Side-chain changes in a nanobody against a GLPGLI family protein

A phenylalanine on a strand of the target, a GLPGLI family protein from Flavobacteriaceae, marks a site where nonpolar side chains mix with charged ones. The binder is a nanobody (VHH), numbered sequentially along its chain rather than by an antibody scheme. All structures and effects on binding here are computed predictions, not measurements.

Target sequence: MIRLPILIGLLVFIATKSTVPNTSKYFDIVLKDKIVGVLKVSQNTKDSTTYYQSSAVIKTRLIKDFEVDYNYDVSFNDMLLKKANVQITVNDKPHSETITLWKDGYYQITKNSNEENTIVEPIAYTTILLYFQEPVDIDRCYSEQDGSINHIVSLGNHTYKKINSQGKENTYYYNNGILKKAVIDGGIINFEMVARD

Starting nanobody: QLQLQESGPGLVKPSETLSLTCTVSGGSISDEFELWGWIRQPPGKGLEWIGDINEEDGTKYNPSLENRVTISVDTSKNQFSLKLSSVTAADTAVYYCARRPIFVFLYLDYDVRGQGTLVTVSS

This is the structural model for those sequences.
Amino acid sequence: MIRLPILIGLLVFIATKSTVPNTSKYFDIVLKDKIVGVLKVSQNTKDSTTYYQSSAVIKTRLIKDFEVDYNYDVSFNDMLLKKANVQITVNDKPHSETITLWKDGYYQITKNSNEENTIVEPIAYTTILLYFQEPVDIDRCYSEQDGSINHIVSLGNHTYKKINSQGKENTYYYNNGILKKAVIDGGIINFEMVARD
Amino acid sequence: QLQLQESGPGLVKPSETLSLTCTVSGGSISDEFELWGWIRQPPGKGLEWIGDINEEDGTKYNPSLENRVTISVDTSKNQFSLKLSSVTAADTAVYYCARRPIFVFLYLDYDVRGQGTLVTVSS
């Protein structure tokens, strides 16, 4: 009877509010040319606050369960880092946690319940933003997992290297401002985050 | 339960080679997704990453030490070892062997660590 008009109406309709944009991106986690997991990253903006979340589950064994969970919760207020929480779980056991909180004029950083050095400058760019914003003219990047400032070096051709204080180097490849691939320094062997599109 | 135990001489003369062995029990050194590492803590300083090994995929060393470091595996004994050549007093530290999954990306973020052994470099 009214199948086509109702179906068309249902397909057209859902308007999103301008105050809560929701952007999600998916990356395959590749090790030795095999997909071993999926990274989901999301961005949600409400008023002057932007919330970023990432989750990755890496499961690499058929006979014996081996599972690593990465969870990021990061928020920015007025384009400045307000809070970050990174939790790593290995086989359902807590492995590590890094918490960053803006306090009265400084960031309090806690790694596994131990306080670290503070950062007194406001932070505008952090590792999770690499999944959403090409780091054009950016040379400093706060690592939410490390609890420290890393350096970004442009390699040209929309390719960037992020270097931590221990010499770990991750490489990020962009096309038209969109992250297509990241090569993550895993030590002996690298792994890749490859965009699903 | 996985356990790691360091063994080796506690005193090494300058210019000689520091040699340590880590014995692994309750797990296999040949696991493809585990990294077996050496770290050290000099007196009054923070932890320093030395290097990691996976039997199948090879080694990675701290660039500041890589010209003096060899890490190797003996699968028949379920052990891995550290050799640090041309030692000086600056190499005096507590040395730890440790394990981490390859997807835990901080070099010092190990989930199992030995008790540690003090190695003093002295005449």

That phenylalanine is target Phe191, which the starting nanobody meets with Phe103 and Phe105 of its CDR3 loop. Each mutant is made from, and compared with, the best design so far, called the working design.

1. Is the Glu34Tyr/Asp57Tyr/Val104Leu mutant predicted to bind the target more strongly? Result: Yes, it appears to bind far more strongly, and it becomes the working design. In CDR1, position 34 trades a salt bridge with target Arg61 for packing against Phe66 and a hydrogen bond to Asn91. In CDR2, Tyr57 lies against target Lys32 where the aspartate formed a salt bridge, and still touches Ile189. In CDR3, the longer Leu104 reaches target Val90 as well as His95. Wider nonpolar contact probably outweighs the lost charge pairs, but no single mutation can be credited.

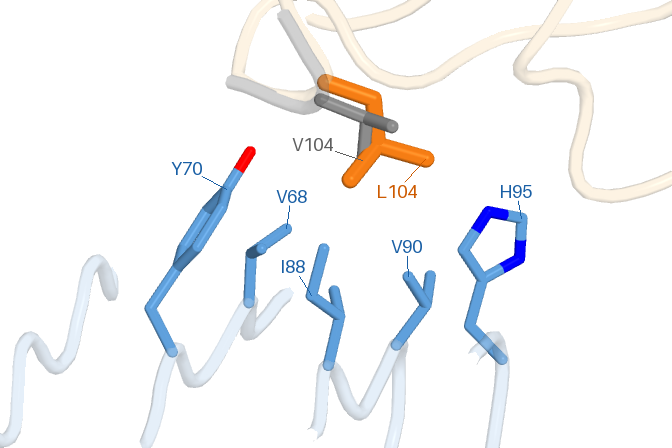
Val104Leu, with the old side chain in gray, the new one in orange, and target residues including Tyr70, Val90 and His95 in blue. Each close-up shows one of several predicted models, with close polar atoms joined by dashes; a bond that most other predictions lack is treated as absent in the text.

2. Would the Asp109Thr mutant be expected to bind less well than the working design? Result: Yes, weaker binding is predicted, so Asp109 stays. This CDR3 aspartate rests against target His95 and hydrogen-bonds to it, whereas threonine makes only a backbone hydrogen bond. The carboxylate may be the better partner for histidine, although binder Tyr34 also loses its bond to target Asn91, and binder Ile102 its contact with Phe191.

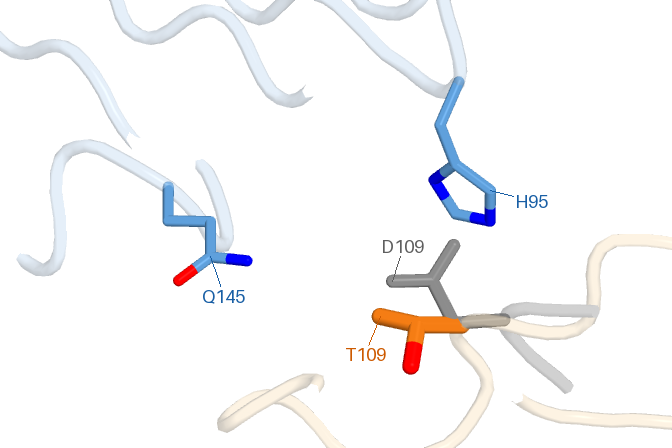
Asp109Thr beside target His95 and Gln145.

3. Would swapping the working design for the Ile102Val mutant improve predicted binding? Result: No, it is a large setback, and Ile102 is kept. This CDR3 isoleucine sits against target Phe191, and with valine the nanobody cannot be placed reliably on the target. Valine is one carbon smaller, which suggests that reach matters here.

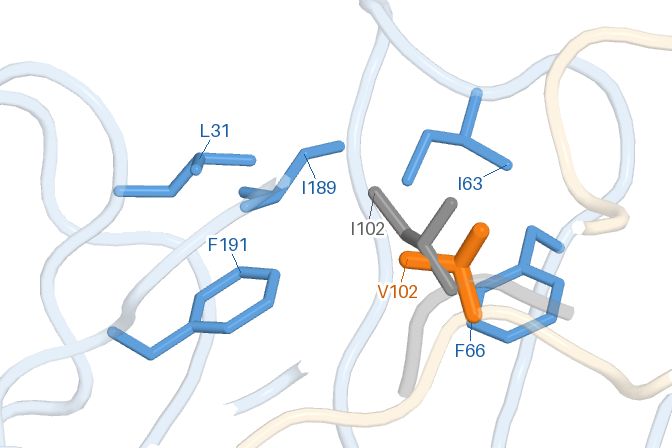
Ile102Val among target Leu31, Phe66, Ile189 and Phe191.

4. Does the Tyr57Asn mutant hold on to the target more tightly? Result: Seemingly not; its predicted grip loosens sharply, and Tyr57 remains. The tyrosine covers target Lys32 and Ile189, while the mutant has no dependable modelled arrangement. A small amide is presumably a poor substitute for a broad ring against an isoleucine and the carbon chain of a lysine.

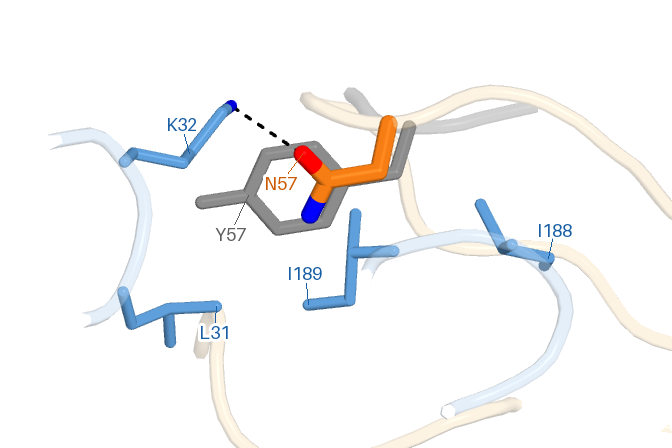
Tyr57Asn near target Leu31, Lys32, Ile188 and Ile189.

5. Does Tyr107Phe give this binder better affinity than the working design has? Result: No, far poorer affinity is predicted, so the mutation is dropped. Tyr107 in CDR3 lies along target Gln166 and Lys168 and makes a backbone hydrogen bond to Gln166. With phenylalanine the nanobody shifts, the ring meets target Asn164 instead, and binder Tyr34 loses its bond to Asn91. Only a hydroxyl is removed, so polarity seems useful here, though the working design's contacts show no specific partner for that group.

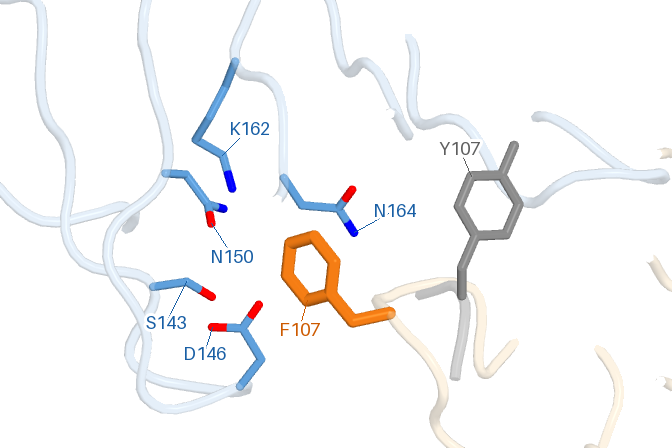
Tyr107Phe, with the old binder laid onto the new pose, near target Asp146, Lys162 and Asn164.

6. Is the Tyr57Asn/Pro101Ile/Leu104Tyr mutant predicted to bind more strongly? Result: No, it appears to bind far more weakly, and none of its mutations is kept. In the working design, Tyr57 meets target Lys32 and Ile189, Pro101 in CDR3 meets Phe66 and Val90, and Leu104 meets Val90 and His95. The mutant's placement is too uncertain to give contacts. Tyr57Asn is very damaging alone, so the other two mutations cannot be judged.

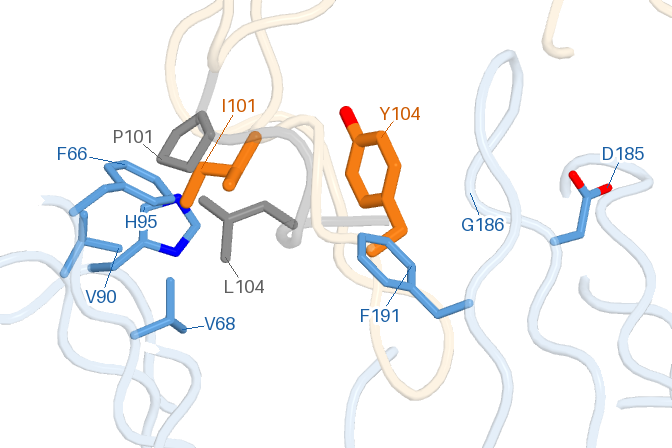
Leu104Tyr and Pro101Ile with target Phe66, Val68, Val90 and His95.

7. Would the Tyr110Leu mutant be expected to bind less well than the working design? Result: Yes, much weaker binding is expected, and Tyr110 stays. This CDR3 tyrosine only grazes target His95, yet leucine leaves the complex without a trustworthy arrangement. The contacts do not explain so large an effect. The ring may help support the loop's shape.

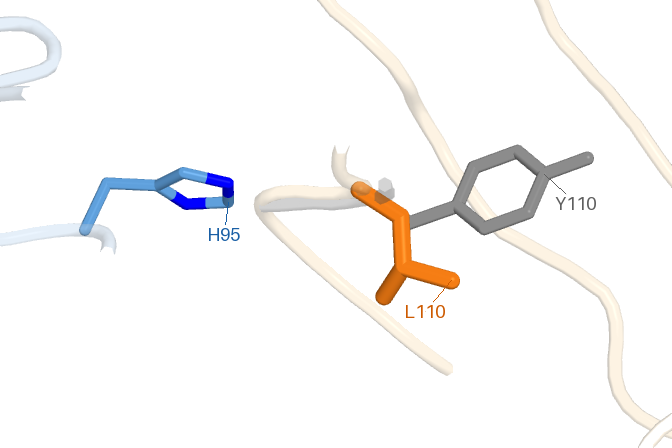
Tyr110Leu, with the mutant laid onto the earlier design's pose, near target His95.

8. Would swapping the working design for the Glu55Tyr mutant improve predicted binding? Result: Yes, it is an improvement, and Tyr55 is carried forward. Neither side chain at this CDR2 position touches the target consistently, so direct contacts do not account for the gain. Removing a negative charge or altering the loop's preferred shape might contribute.

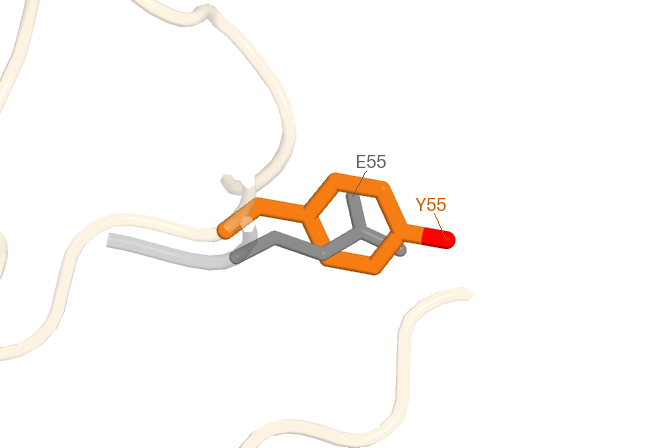
Glu55Tyr, with no target residue close enough to be drawn.

9. Does the Ile102Val mutant hold on more tightly now that Tyr55 is present? Result: Seemingly not; its modelled grip loosens, and isoleucine is retained. Ile102 touches target Phe191, whereas valine makes no lasting contact with the target. The penalty is smaller than in mutant 3, but both suggest that valine is too short.

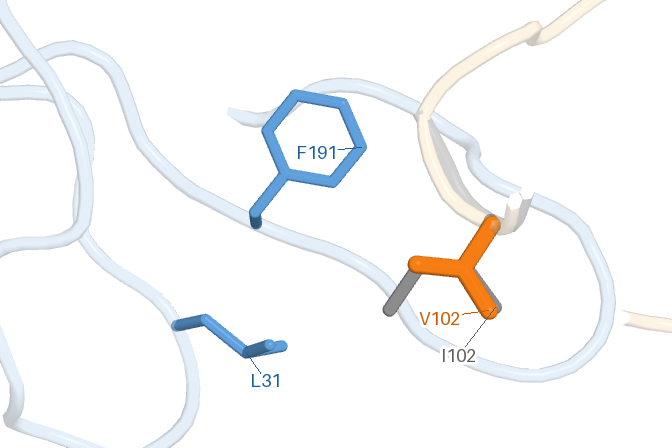
Ile102Val beside target Leu31 and Phe191.

10. Does Lys60Tyr/Phe103His/Tyr107His give better affinity than the working design has? Result: No, computed affinity is far poorer, and the working design stands. Lys60 in CDR2 rests on target Gly187 and Ile188, and Tyr107 on Gln166 and Lys168. Phe103 nestles among target Leu31, Val36, Ile58, Phe66, Val68 and Phe191. The mutant cannot be positioned with confidence. A polar histidine plausibly suits the greasy surroundings of position 103 badly, but the three effects cannot be separated.

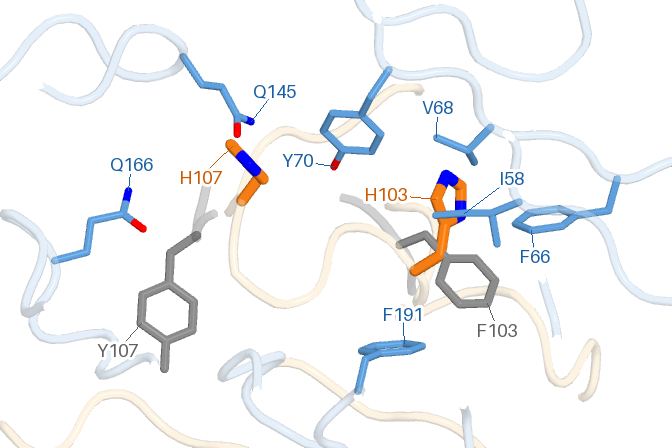
Phe103His and Tyr107His, with the mutant laid onto the earlier design's pose, among target Ile58, Phe66, Val68, Gln166 and Phe191.

11. Is the Thr59Tyr mutant predicted to bind more strongly? Result: No, it appears comparable, and Thr59 stays. Either residue at this CDR2 position merely brushes target Ile188, and the binder's neighboring Lys60 loses its contact with that isoleucine. The larger ring apparently finds little more surface to cover.

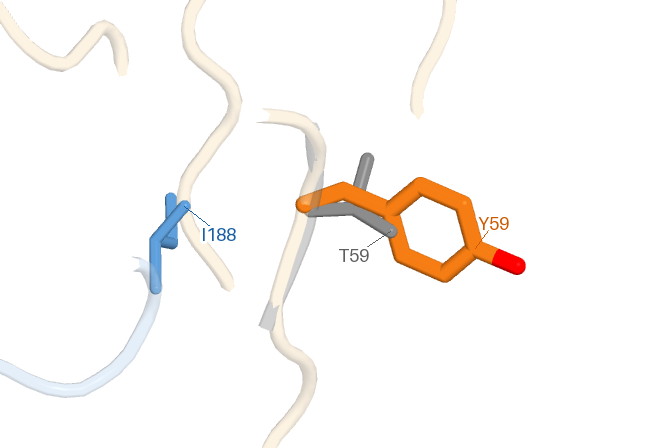
Thr59Tyr beside target Ile188.

12. Would the Phe105Thr mutant be expected to bind less well than the working design? Result: No; better binding is predicted, and this becomes the working design. Phe105 presses against target Tyr70, Ile184 and Phe191. Threonine gives up the first two, keeps Phe191 and the backbone hydrogen bond to Lys168, and adds Gly186. Elsewhere, binder Phe33 and Ile102 gain contact with target Leu31, and Ile102 with Ile189, while Phe103 loses Val68. The smaller residue may let its neighbors settle more closely onto the target.

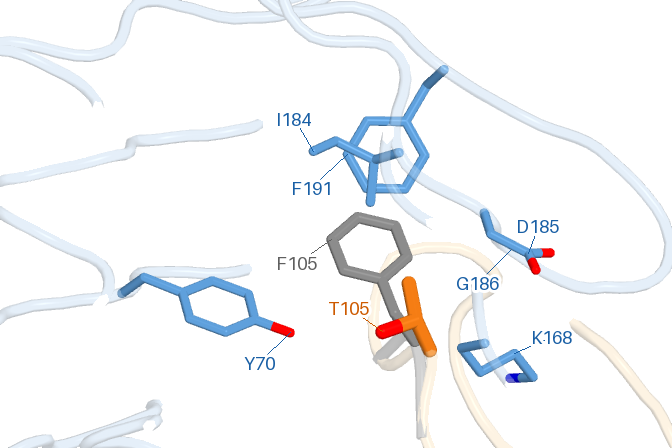
Phe105Thr among target Tyr70, Lys168, Ile184, Gly186 and Phe191.

13. Would swapping the working design for the Asp52Gly mutant improve predicted binding? Result: No, it is a setback, so Asp52 remains. Both residues at this CDR2 position only skim target Ile188, and the differences lie elsewhere. New polar links form, including a salt bridge from binder Lys60 to target Asp185, but binder Phe33, Tyr34 and Pro101 lose their respective contacts with Leu31, Asn91 and Val68. Flexible glycine may let the loops settle less favorably.

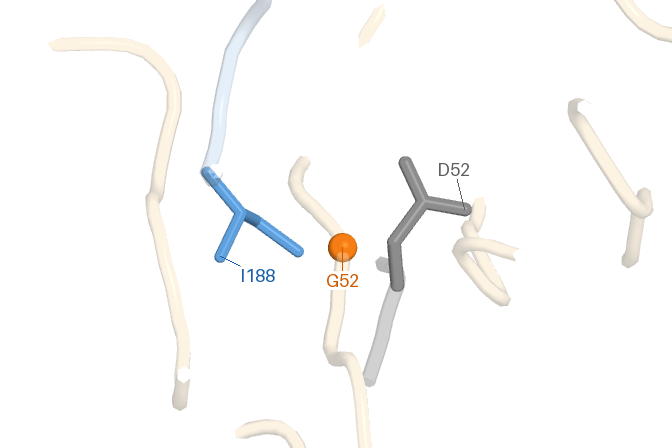
Asp52Gly beside target Ile188.

14. Does the Tyr107Asn mutant hold on to the target more tightly? Result: Seemingly not; its predicted grip stays similar, and Tyr107 is kept. Asparagine preserves the packing and backbone hydrogen bond with target Gln166, and hydrogen-bonds to Lys168 where tyrosine leans on it. Together with Tyr107Phe, tested on an earlier working design, this suggests that a polar group matters more here than a ring.

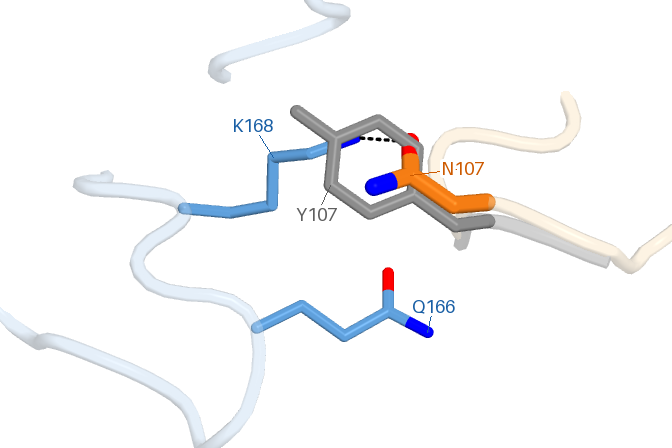
Tyr107Asn with target Gln166 and Lys168.

15. Does Leu106Glu give better affinity than the working design has? Result: No, poorer affinity is predicted, and Leu106 stays. This CDR3 leucine rests against target Gln166. Glutamate loses that contact and brings a negative charge near target Asp146, so repulsion is a likely cause.

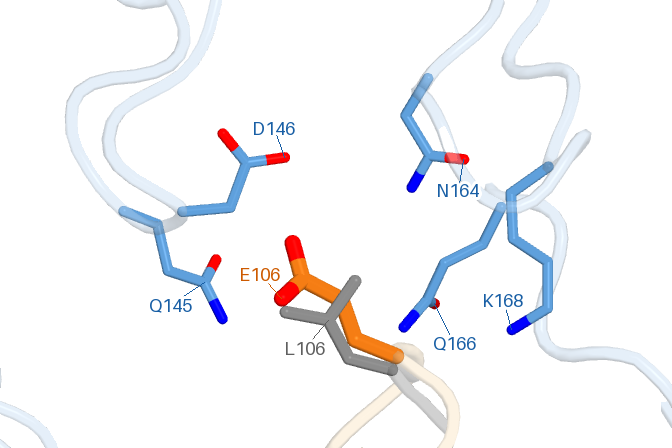
Leu106Glu near target Gln145, Asp146 and Gln166.

The best design overall is mutant 12, which carries Glu34Tyr/Glu55Tyr/Asp57Tyr/Val104Leu/Phe105Thr. It is predicted to bind far better than the start, with a confidently modelled interface.

Final nanobody: QLQLQESGPGLVKPSETLSLTCTVSGGSISDEFYLWGWIRQPPGKGLEWIGDINYEYGTKYNPSLENRVTISVDTSKNQFSLKLSSVTAADTAVYYCARRPIFLTLYLDYDVRGQGTLVTVSS

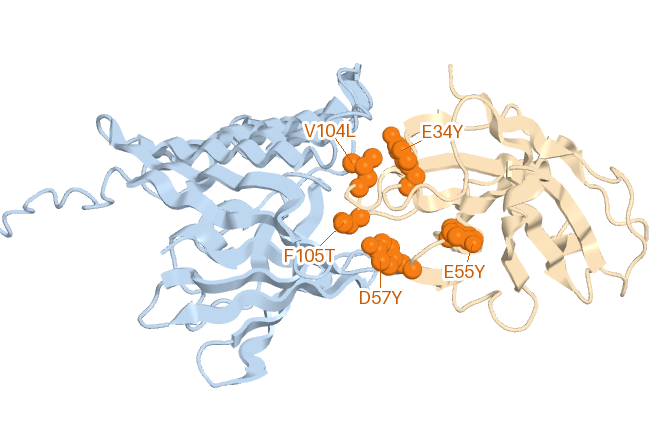
The whole final complex, with the target in pale blue, the binder in pale orange, and the side chains that differ from the start as orange spheres.

What does this target want from a binder? The predictions favor a nonpolar CDR3 core. Phe103 sits among target Val36, Ile58, Phe66 and Phe191, Ile102 reaches Leu31 and Ile189, and Pro101 and Leu104 cover Val90. Beside them, position 105 does better with a small threonine than with phenylalanine. Polar side chains are favored further along the loop: tyrosine or asparagine at 107, facing target Gln166 and Lys168, and aspartate at 109, facing His95.

Around this core, binder Phe33 and Tyr34 lay rings against target Phe66, and Tyr57 against Lys32 and Ile189, although the gains from Tyr34 and Leu104 are not isolated. Binder Asp52, Tyr55 and Tyr110 are preferred to the alternatives tried despite little or no direct contact. The predictions argue against shortening Ile102, replacing the ring at 57 with a small amide, putting phenylalanine at 107, or placing an acid at 106 near target Asp146.